# Side-chain swaps in a minibinder against glutathione S-transferase F12

The target was glutathione S-transferase F12 from Mesangiospermae.

Target sequence: MVVKLYGQVTAACPQRVLLCFLEKGIEFEIIHIDLDTFEQKKPEHLLRQPFGQVPAIEDGDFKLFESRAIARYYATKFADQGTNLLGKSLEHRAIVDQWADVETYYFNVLAQPLVINLIIKPRLGEKCDVVLVEDLKVKLGVVLDIYNNRLSSNRFLAGEEFTMADLTHMPAMGYLMSITDINQMVKARGSFNRWWEEISDRPSWKKLMVLAGH

Starting binder sequence: GDELKRFIERYIPILLKRLENLEIEVDEEDLEEFIKDLRNAKNMDEYEEVRDKYHPAVIEEVEEYPIDF

The predicted pose of the binder on its target:
């Protein structure tokens, strides 16, 4: 029996889980939830994810939501195969956790509204909030400078190995790189750009892009 | 032009499915009038004016809840 992932393969949070599955060689089934028609808000899905979001997984009788929690669960469950996403020692794991938390509290809080305003809203015929977007870009630049400094002396965010700390950024980064101004901001930061090119060259990312229709 | 008409015709079934999935009851006459007004929009400005006047429950709510993208 394979894990069922309820979500949309183009959506960032489901992609975070899918990347973990692909890095670990975990077999999975995608049960499509159509975000455009608010299928995630249906009562039947609210039983899986009470906030009306994706993804959620079913693994036999075990159910879980929150993409970052799901990814850690499977990285632990399948620790003996595929990429070691969690770290080799207590201290390495702590640094992985540190940079994964940085992703949530410093990076995603900027990336998500940028993608919504510059990609999602226009696709849906909605106007973006121009003032907010410019403010978010300024703040993103500060965060990118901090990351660029970290990556000037580290191959990956948590050291010399690709880990969950890097992986958690990748779905939003894929969207951000399609935004002309943000692409230019990234390319102006040599160490950050090198990092993105390296992690986006991974087989897991390439397979995910094919699954998403790229 | 034809690009706007194709967008609006794609949007209408999405709108109707959203109402169903959210289990929201609407006045059928108000909904039919809204759909008619959408179809009569000649440009994006007119489309946006019609969209912005209608009941918020049937339009995009991307800013009121955390959403996945």
């Amino acid at each position: 029996m394979v894990v069922k992932l309820y979500g949309q393969v183009t959506a960032a949070c489901p992609q975070r889980v899918l990347l973990c599955f692909l890095e670990k060689g975990i077999e999975f089934e995608i049960i499509h939830i159509d975000l455009d028609t608010f299928e995630q808000k249906k009562p039947e899905h609210l039983l899986r994810q009470p906030f009306g979001q994706v993804p959620a997984i079913e693994d036999g009788d075990f159910k879980l939501f929150e993409s970052r929690a799901i990814a850690r669960y499977y990285a632990t469950k399948f620790a003996d195969q595929g990429t070691n996403l969690l770290g080799k020692s207590l201290e390495h794991r702590a640094i992985v956790d540190q940079w994964a938390d940085v992703e949530t509290y410093y990076f995603n809080v900027l990336a998500q509204p940028l993608v919504i305003n510059l990609i999602i809203k226009p696709r849906l015929g909605e106007k973006c909030d121009v003032v907010l977007v410019e403010d978010l870009k300024v703040k993103l630049g500060v965060v990118l400078d901090i990351y660029n400094n970290r990556l000037s002396s580290n191959r990956f965010l948590a050291g010399e190995e690709f880990t969950m700390a890097d992986l958690t950024h990748m779905p939003a980064m894929g969207y951000l790189m399609s935004i002309t101004d943000i692409n230019q901001m990234v390319k102006a930061r040599g160490s950050f750009n090198r990092w993105w090119e390296e992690i986006s060259d991974r087989p897991s990312w390439k397979k995910l892009m094919v699954l998403a229709g790229h | 032009g034809d690009e706007l008409k194709r967008f609006i015709e794609r949007y209408i079934p999405i709108l109707l499915k959203r109402l169903e999935n959210l289990e929201i009851e609407v006045d059928e006459e108000d909904l039919e009038e809204f759909i008619k007004d959408l179809r009569n929009a000649k440009n994006m400005d007119e489309y946006e004016e019609v969209r912005d006047k209608y009941h918020p429950a049937v339009i995009e709510e991307v800013e009121e809840y955390p959403i996945d993208f």

Nothing was measured in a laboratory: every structure and outcome was a computational prediction.

## The first helix and the C-terminal region

By the model's reckoning, the p.Arg18Met + p.Asp68Gln mutant was a weaker binder than the starting design. Arg18, in the binder's first helix, had hydrogen-bonded to the backbone of target Asp36 and rested against Thr37 and Phe38. Asp68, in the binder's tail, had bonded to the backbone of target Val54. The mutant could not be placed reliably, and neither swap could be blamed separately.

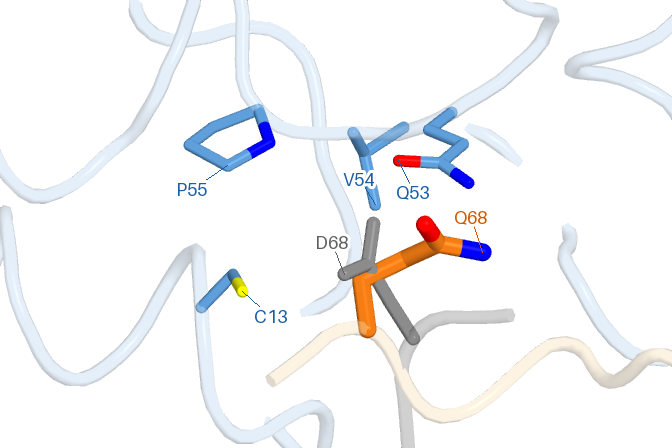
The p.Asp68Gln swap, with the old side chain gray, the new one orange, and target Cys13, Gln53, Val54 and Pro55 blue. Dashes in these pictures mark polar contacts in a single prediction; some don't hold up in repeat predictions, and the text doesn't count them.

Taken alone, p.Glu64Lys was predicted to tighten binding greatly, and this mutant became the working design. Neither side chain at this third-helix position touched the target steadily. Elsewhere, binder Asn21 gained a hydrogen bond to target Thr37, while binder Arg51 lost one to target Gly125. The charge reversal may have acted at a distance, but the contacts did not explain so large a gain.

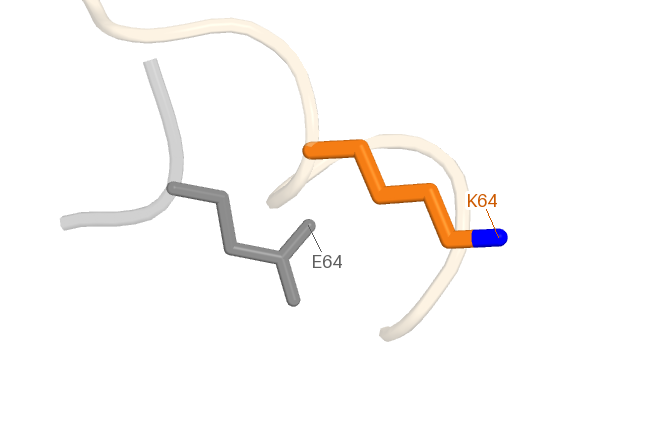
The p.Glu64Lys swap, with the old binder laid onto the new pose and no target residue near enough to draw.

For p.Tyr11Glu, the computed verdict was that binding deteriorated. The first-helix tyrosine had only grazed target Leu124, and glutamate found no lasting partner. The binder shifted, gaining some contacts but losing its Arg18 salt bridge to target Glu126 and its Tyr47 hydrogen bond to target Gly125. The ring may therefore have helped set the binder's orientation.

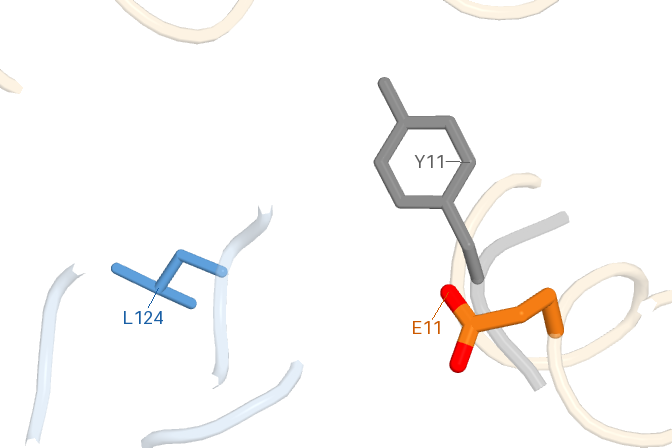
The p.Tyr11Glu swap beside target Leu124.

With p.Phe69Asp in place, the model engaged the target far worse than with the working design. The binder's terminal phenylalanine had nestled among target Ala12, Gln112, Val115, Ile116, Ile120 and Tyr175. Aspartate kept the backbone bond to Ala12 and hydrogen-bonded to Gln112, but packed against only the latter. A short, charged group presumably suited this largely hydrophobic pocket poorly.

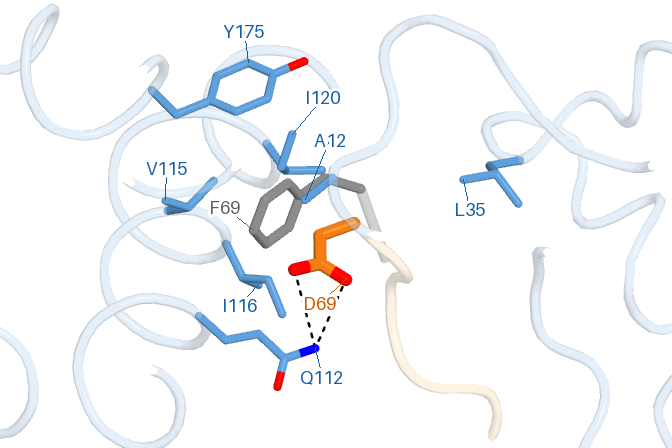
The p.Phe69Asp swap among target Ala12, Gln112, Val115, Ile116, Ile120 and Tyr175.

## The helices facing the target's loops

The p.Phe7Leu + p.Asn21Asp pair made predicted binding much weaker and left the pose uncertain. In the first helix, Phe7 had lain against target Leu124 and Gly125, while Asn21 had hydrogen-bonded twice to target Thr37 and touched Lys42. Leucine offers less surface than phenylalanine, and aspartate lacks the amide's hydrogen-bond donor, so either swap could have been responsible.

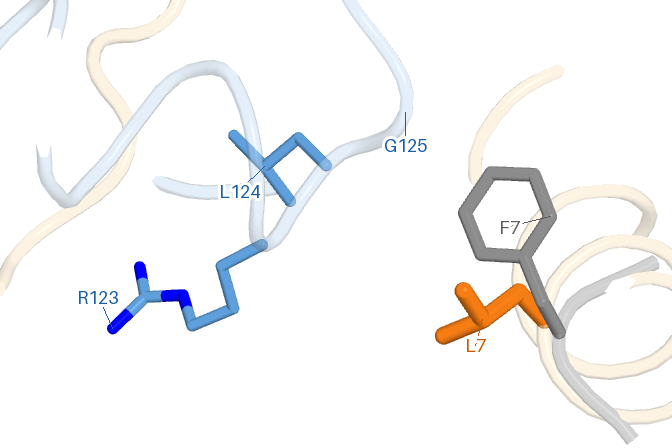
The p.Phe7Leu swap, laid onto the earlier pose, near target Arg123, Leu124 and Gly125.

The model rated p.Tyr47Gln a far weaker binder than the working design. Tyr47, in the binder's third helix, had hydrogen-bonded to the backbone of target Gly125. Glutamine can also donate such a bond, so the ring's reach and rigidity probably mattered, although no dependable pose was available to check this.

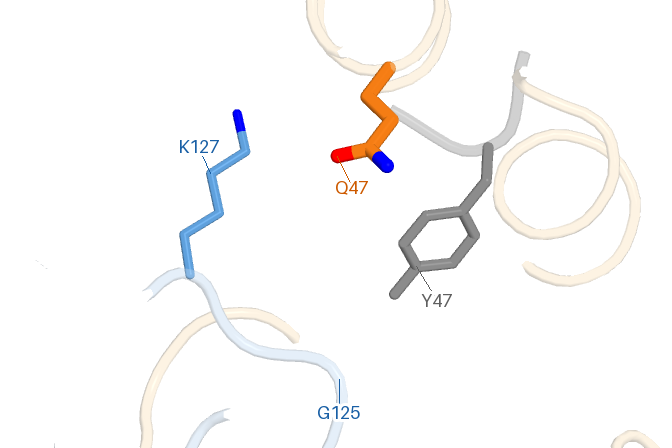
The p.Tyr47Gln swap, laid onto the earlier pose, near target Gly125 and Lys127.

On its own, p.Asn21His was expected to bind much less tightly, and the binder found no convincing position. This mutant isolated binder position 21 and showed it to be sensitive in itself. Histidine is polar, but its bulkier ring plausibly could not reproduce the small amide's bonds to target Thr37.

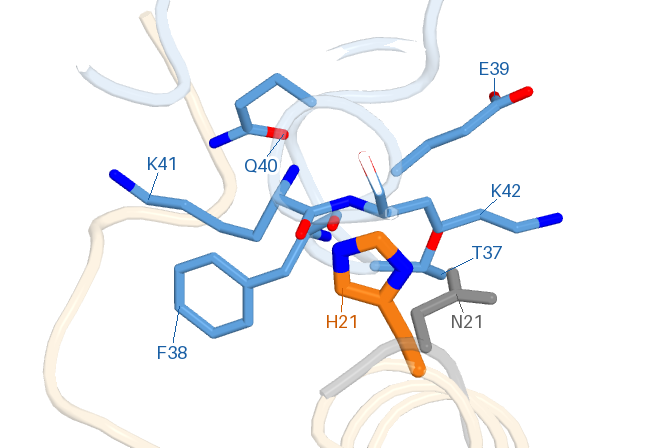
The p.Asn21His swap, laid onto the earlier pose, beside target Thr37 through Lys42.

## The tail and its hydrophobic surroundings

The prediction for p.Phe69Tyr was that binding held steady. Tyrosine retained the backbone bond to target Ala12 and all the same packing partners. Set beside the aspartate result, this suggested that the pocket favored a large ring and tolerated a hydroxyl without rewarding it. The working design kept phenylalanine.

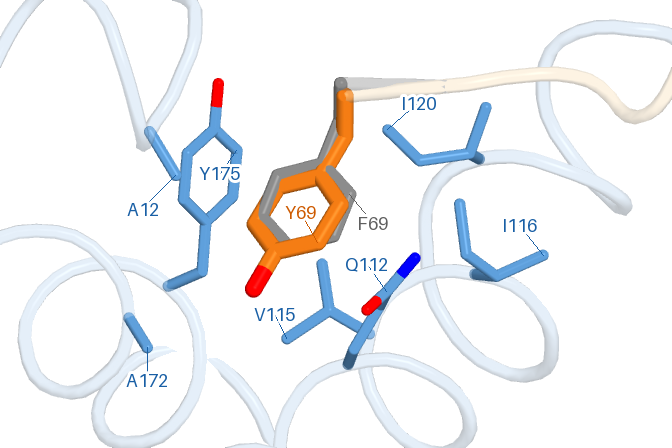
The p.Phe69Tyr swap among target Ala12, Gln112, Val115, Ile116, Ile120, Ala172 and Tyr175.

With p.Ile67Leu in place, modelled engagement improved, and the swap joined p.Glu64Lys in the working design. In the tail, leucine still lay against target Ile120, Lys121, Leu124 and Glu126, but gave up isoleucine's contacts with Phe38 and Ile116. Moving the side-chain branch away from the backbone may have eased the fit; the contacts alone did not account for the gain.

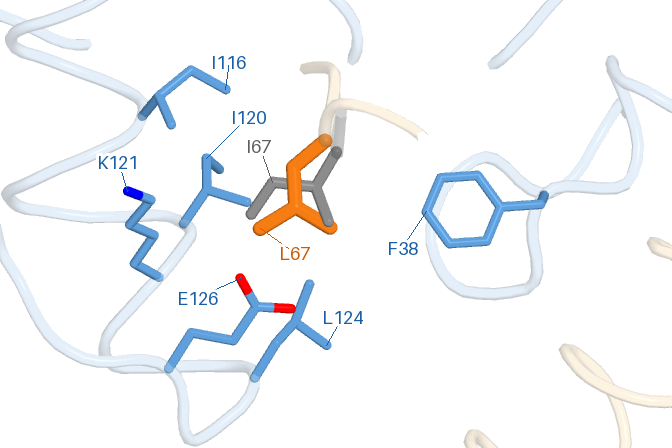
The p.Ile67Leu swap among target Phe38, Ile116, Ile120, Lys121, Leu124 and Glu126.

## The helical face and the chain ends

Together, p.Arg18Asp + p.Leu22Arg made computed binding far weaker, with no trustworthy pose. Binder Arg18 had spanned two target loops, from Asp36 to Glu126, while binder Leu22 had leaned on target Phe38 and Lys41. The swaps would put an acid near acids and a positive charge near a lysine. Either repulsion was a plausible cause.

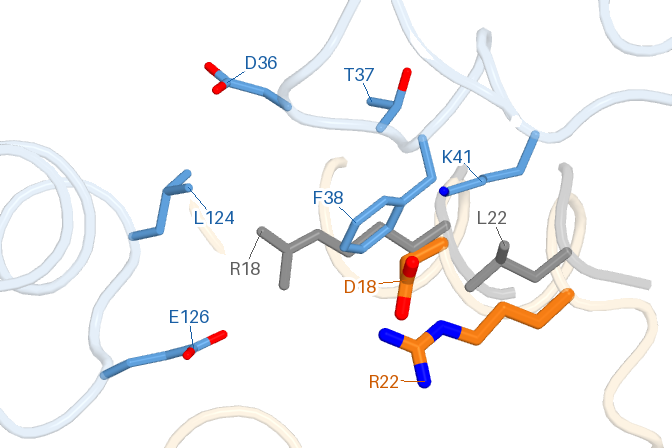
The p.Arg18Asp + p.Leu22Arg swaps, laid onto the earlier pose, near target Asp36, Phe38, Lys41 and Glu126.

By the model's estimate, p.Gly1Ser was about as good a binder as the working design, and it was not retained. Neither residue at the binder's N-terminus made a lasting target contact, consistent with the neutral result.

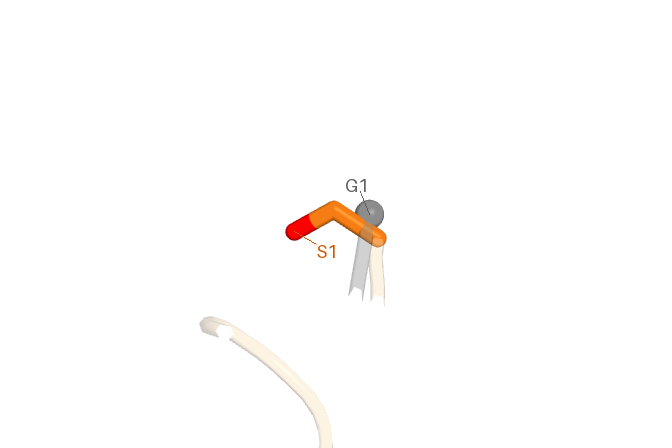
The p.Gly1Ser swap, with no target residue near enough to draw.

Taken as a pair, p.Asn21Phe + p.Asp68Tyr was predicted to bind far less tightly. Binder Phe21 touched target Phe38 and Lys42 but lacked the hydrogen bonds to Thr37. Binder Tyr68 settled against target Gln53, which the aspartate had by then only brushed. The bond from binder Tyr47 to target Gly125 also disappeared. New packing apparently failed to compensate for lost hydrogen bonds, though the swaps' shares remained unresolved.

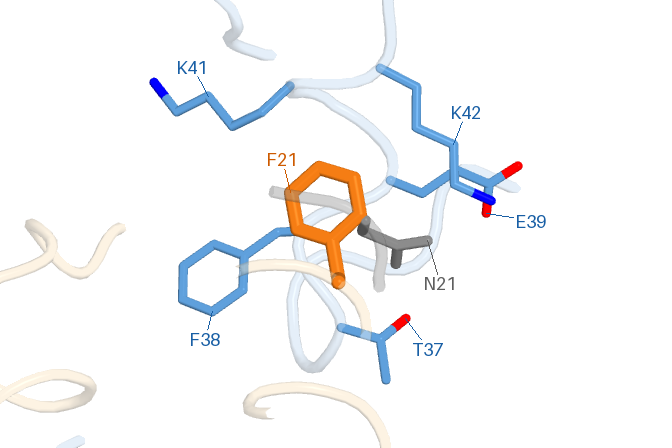
The p.Asn21Phe swap beside target Thr37, Phe38, Glu39, Lys41 and Lys42.

For p.Lys5Arg + p.Tyr47His, the modelled result was that binding deteriorated sharply, and the binder's placement became unreliable. First-helix Lys5 had made no steady target contact, whereas binder Tyr47 had both bonded to and pressed against target Gly125. The shorter histidine was thus the likelier cause.

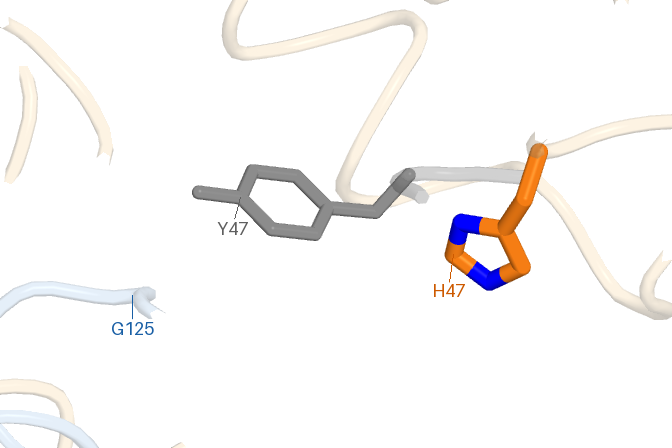
The p.Tyr47His swap, laid onto the earlier pose, near target Gly125.

With p.Glu3Ala + p.Tyr47His in place, predicted engagement was also far worse, again without a settled pose. First-helix Glu3 had likewise lacked a stable target partner. Histidine was never tested alone, but both pairs and the glutamine mutant pointed to a need for tyrosine's reach toward target Gly125.

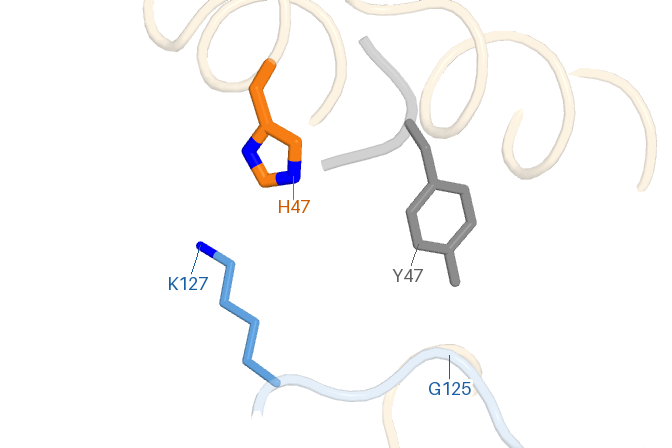
The p.Tyr47His swap, laid onto the earlier pose, near target Gly125 and Lys127.

## Charged positions around the interface

The p.Asp2Glu swap made computed binding essentially no different and was left out. It lengthened a side chain at the start of the first helix without altering its charge, and neither version held on to the target.

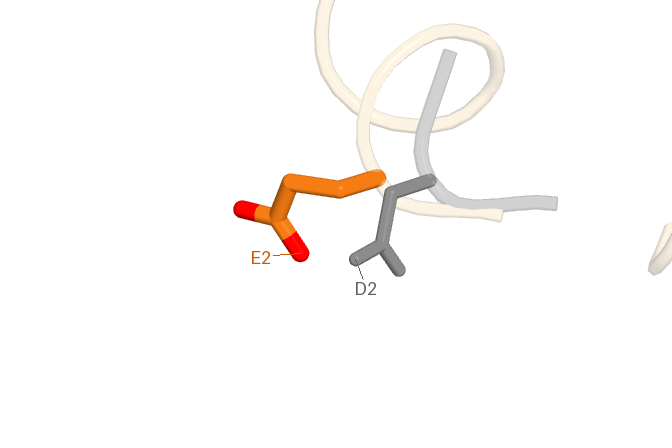
The p.Asp2Glu swap, with no target residue near enough to draw.

The model judged p.Pro13Arg + p.Glu48Asp a stronger binder, and both swaps entered the working design. Binder position 13 had no steady target contact before or after. Shortening third-helix Glu48 removed its salt bridge to target Lys127, which paired with binder Asp52 instead. Target Asp36 gained a salt bridge from binder Arg10 and packing from binder Ile14. Removing proline may have regularized the first helix, but neither swap could be credited separately.

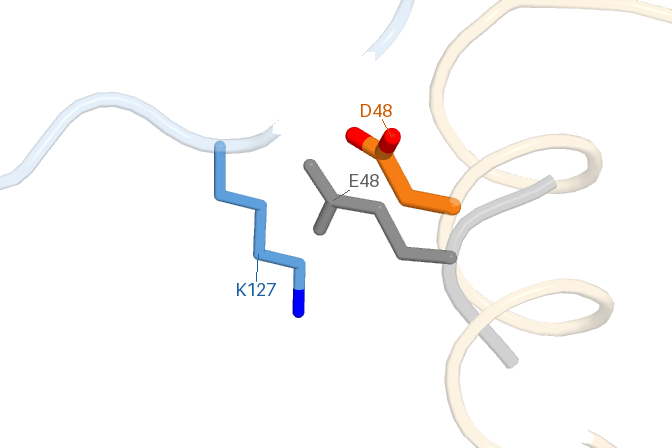
The p.Glu48Asp swap beside target Lys127.

In combination, p.Glu63Lys + p.Asp68Ala was expected to bind much less tightly. Third-helix Lys63 removed a like-charge approach to target Glu126 without forming a salt bridge, and binder Ala68 traded several glancing contacts for packing against target Leu35. Meanwhile, binder Arg51 approached the similarly charged target Lys127, and binder Ile14 left target Asp36. These modest changes did not clearly explain the size of the loss.

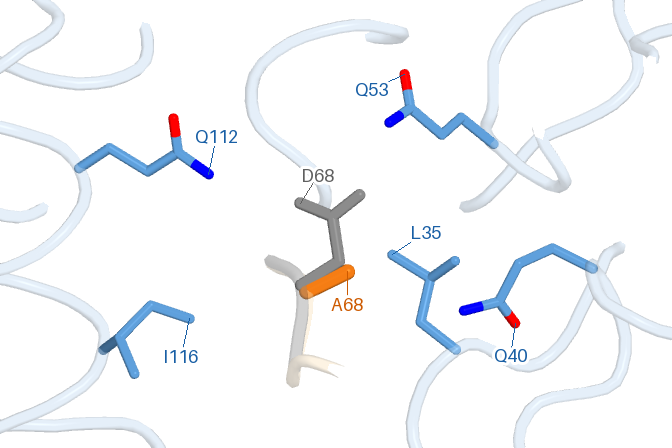
The p.Asp68Ala swap among target Leu35, Gln40, Gln53, Gln112 and Ile116.

## The interface as a whole

The best design carried p.Glu64Lys + p.Ile67Leu + p.Pro13Arg + p.Glu48Asp. It was predicted to bind far better than the starting design, through a confidently modelled interface.

Final binder sequence: GDELKRFIERYIRILLKRLENLEIEVDEEDLEEFIKDLRNAKNMDEYDEVRDKYHPAVIEEVEKYPLDF

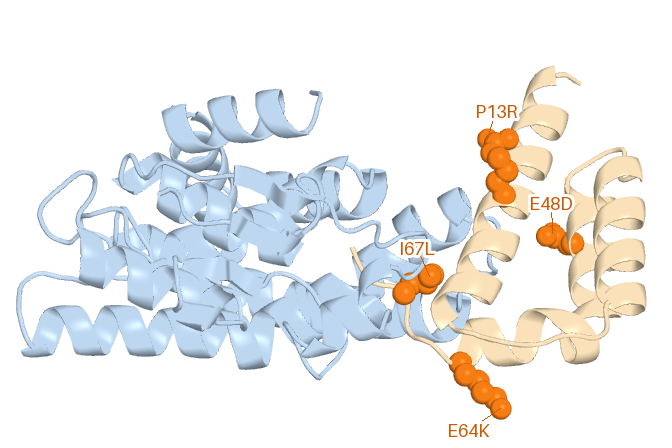
The final complex, with the target pale blue, the binder pale orange and side chains that differ from the start as orange spheres.

The predictions favored a binder anchored by a hydrophobic tail, with phenylalanine or tyrosine at position 69 in the pocket around target Val115, Ile116 and Tyr175, and leucine at 67 against target Ile120 and Leu124. On the helices, they favored Asn21 bonding to target Thr37 and Tyr47 reaching the backbone of target Gly125. Binder Arg18, between target Asp36 and Glu126, also appeared worth keeping, as did the binder's nonpolar Phe7 and Leu22 and its acidic Asp68, although these were changed only in pairs.

Outside steady contact, the predictions preferred binder Lys64 and the combination of Arg13 with Asp48, while conservative swaps at the first two positions made little difference. They argued against an acid at binder position 69 or 11, a bulky ring at 21, and a shorter side chain at 47.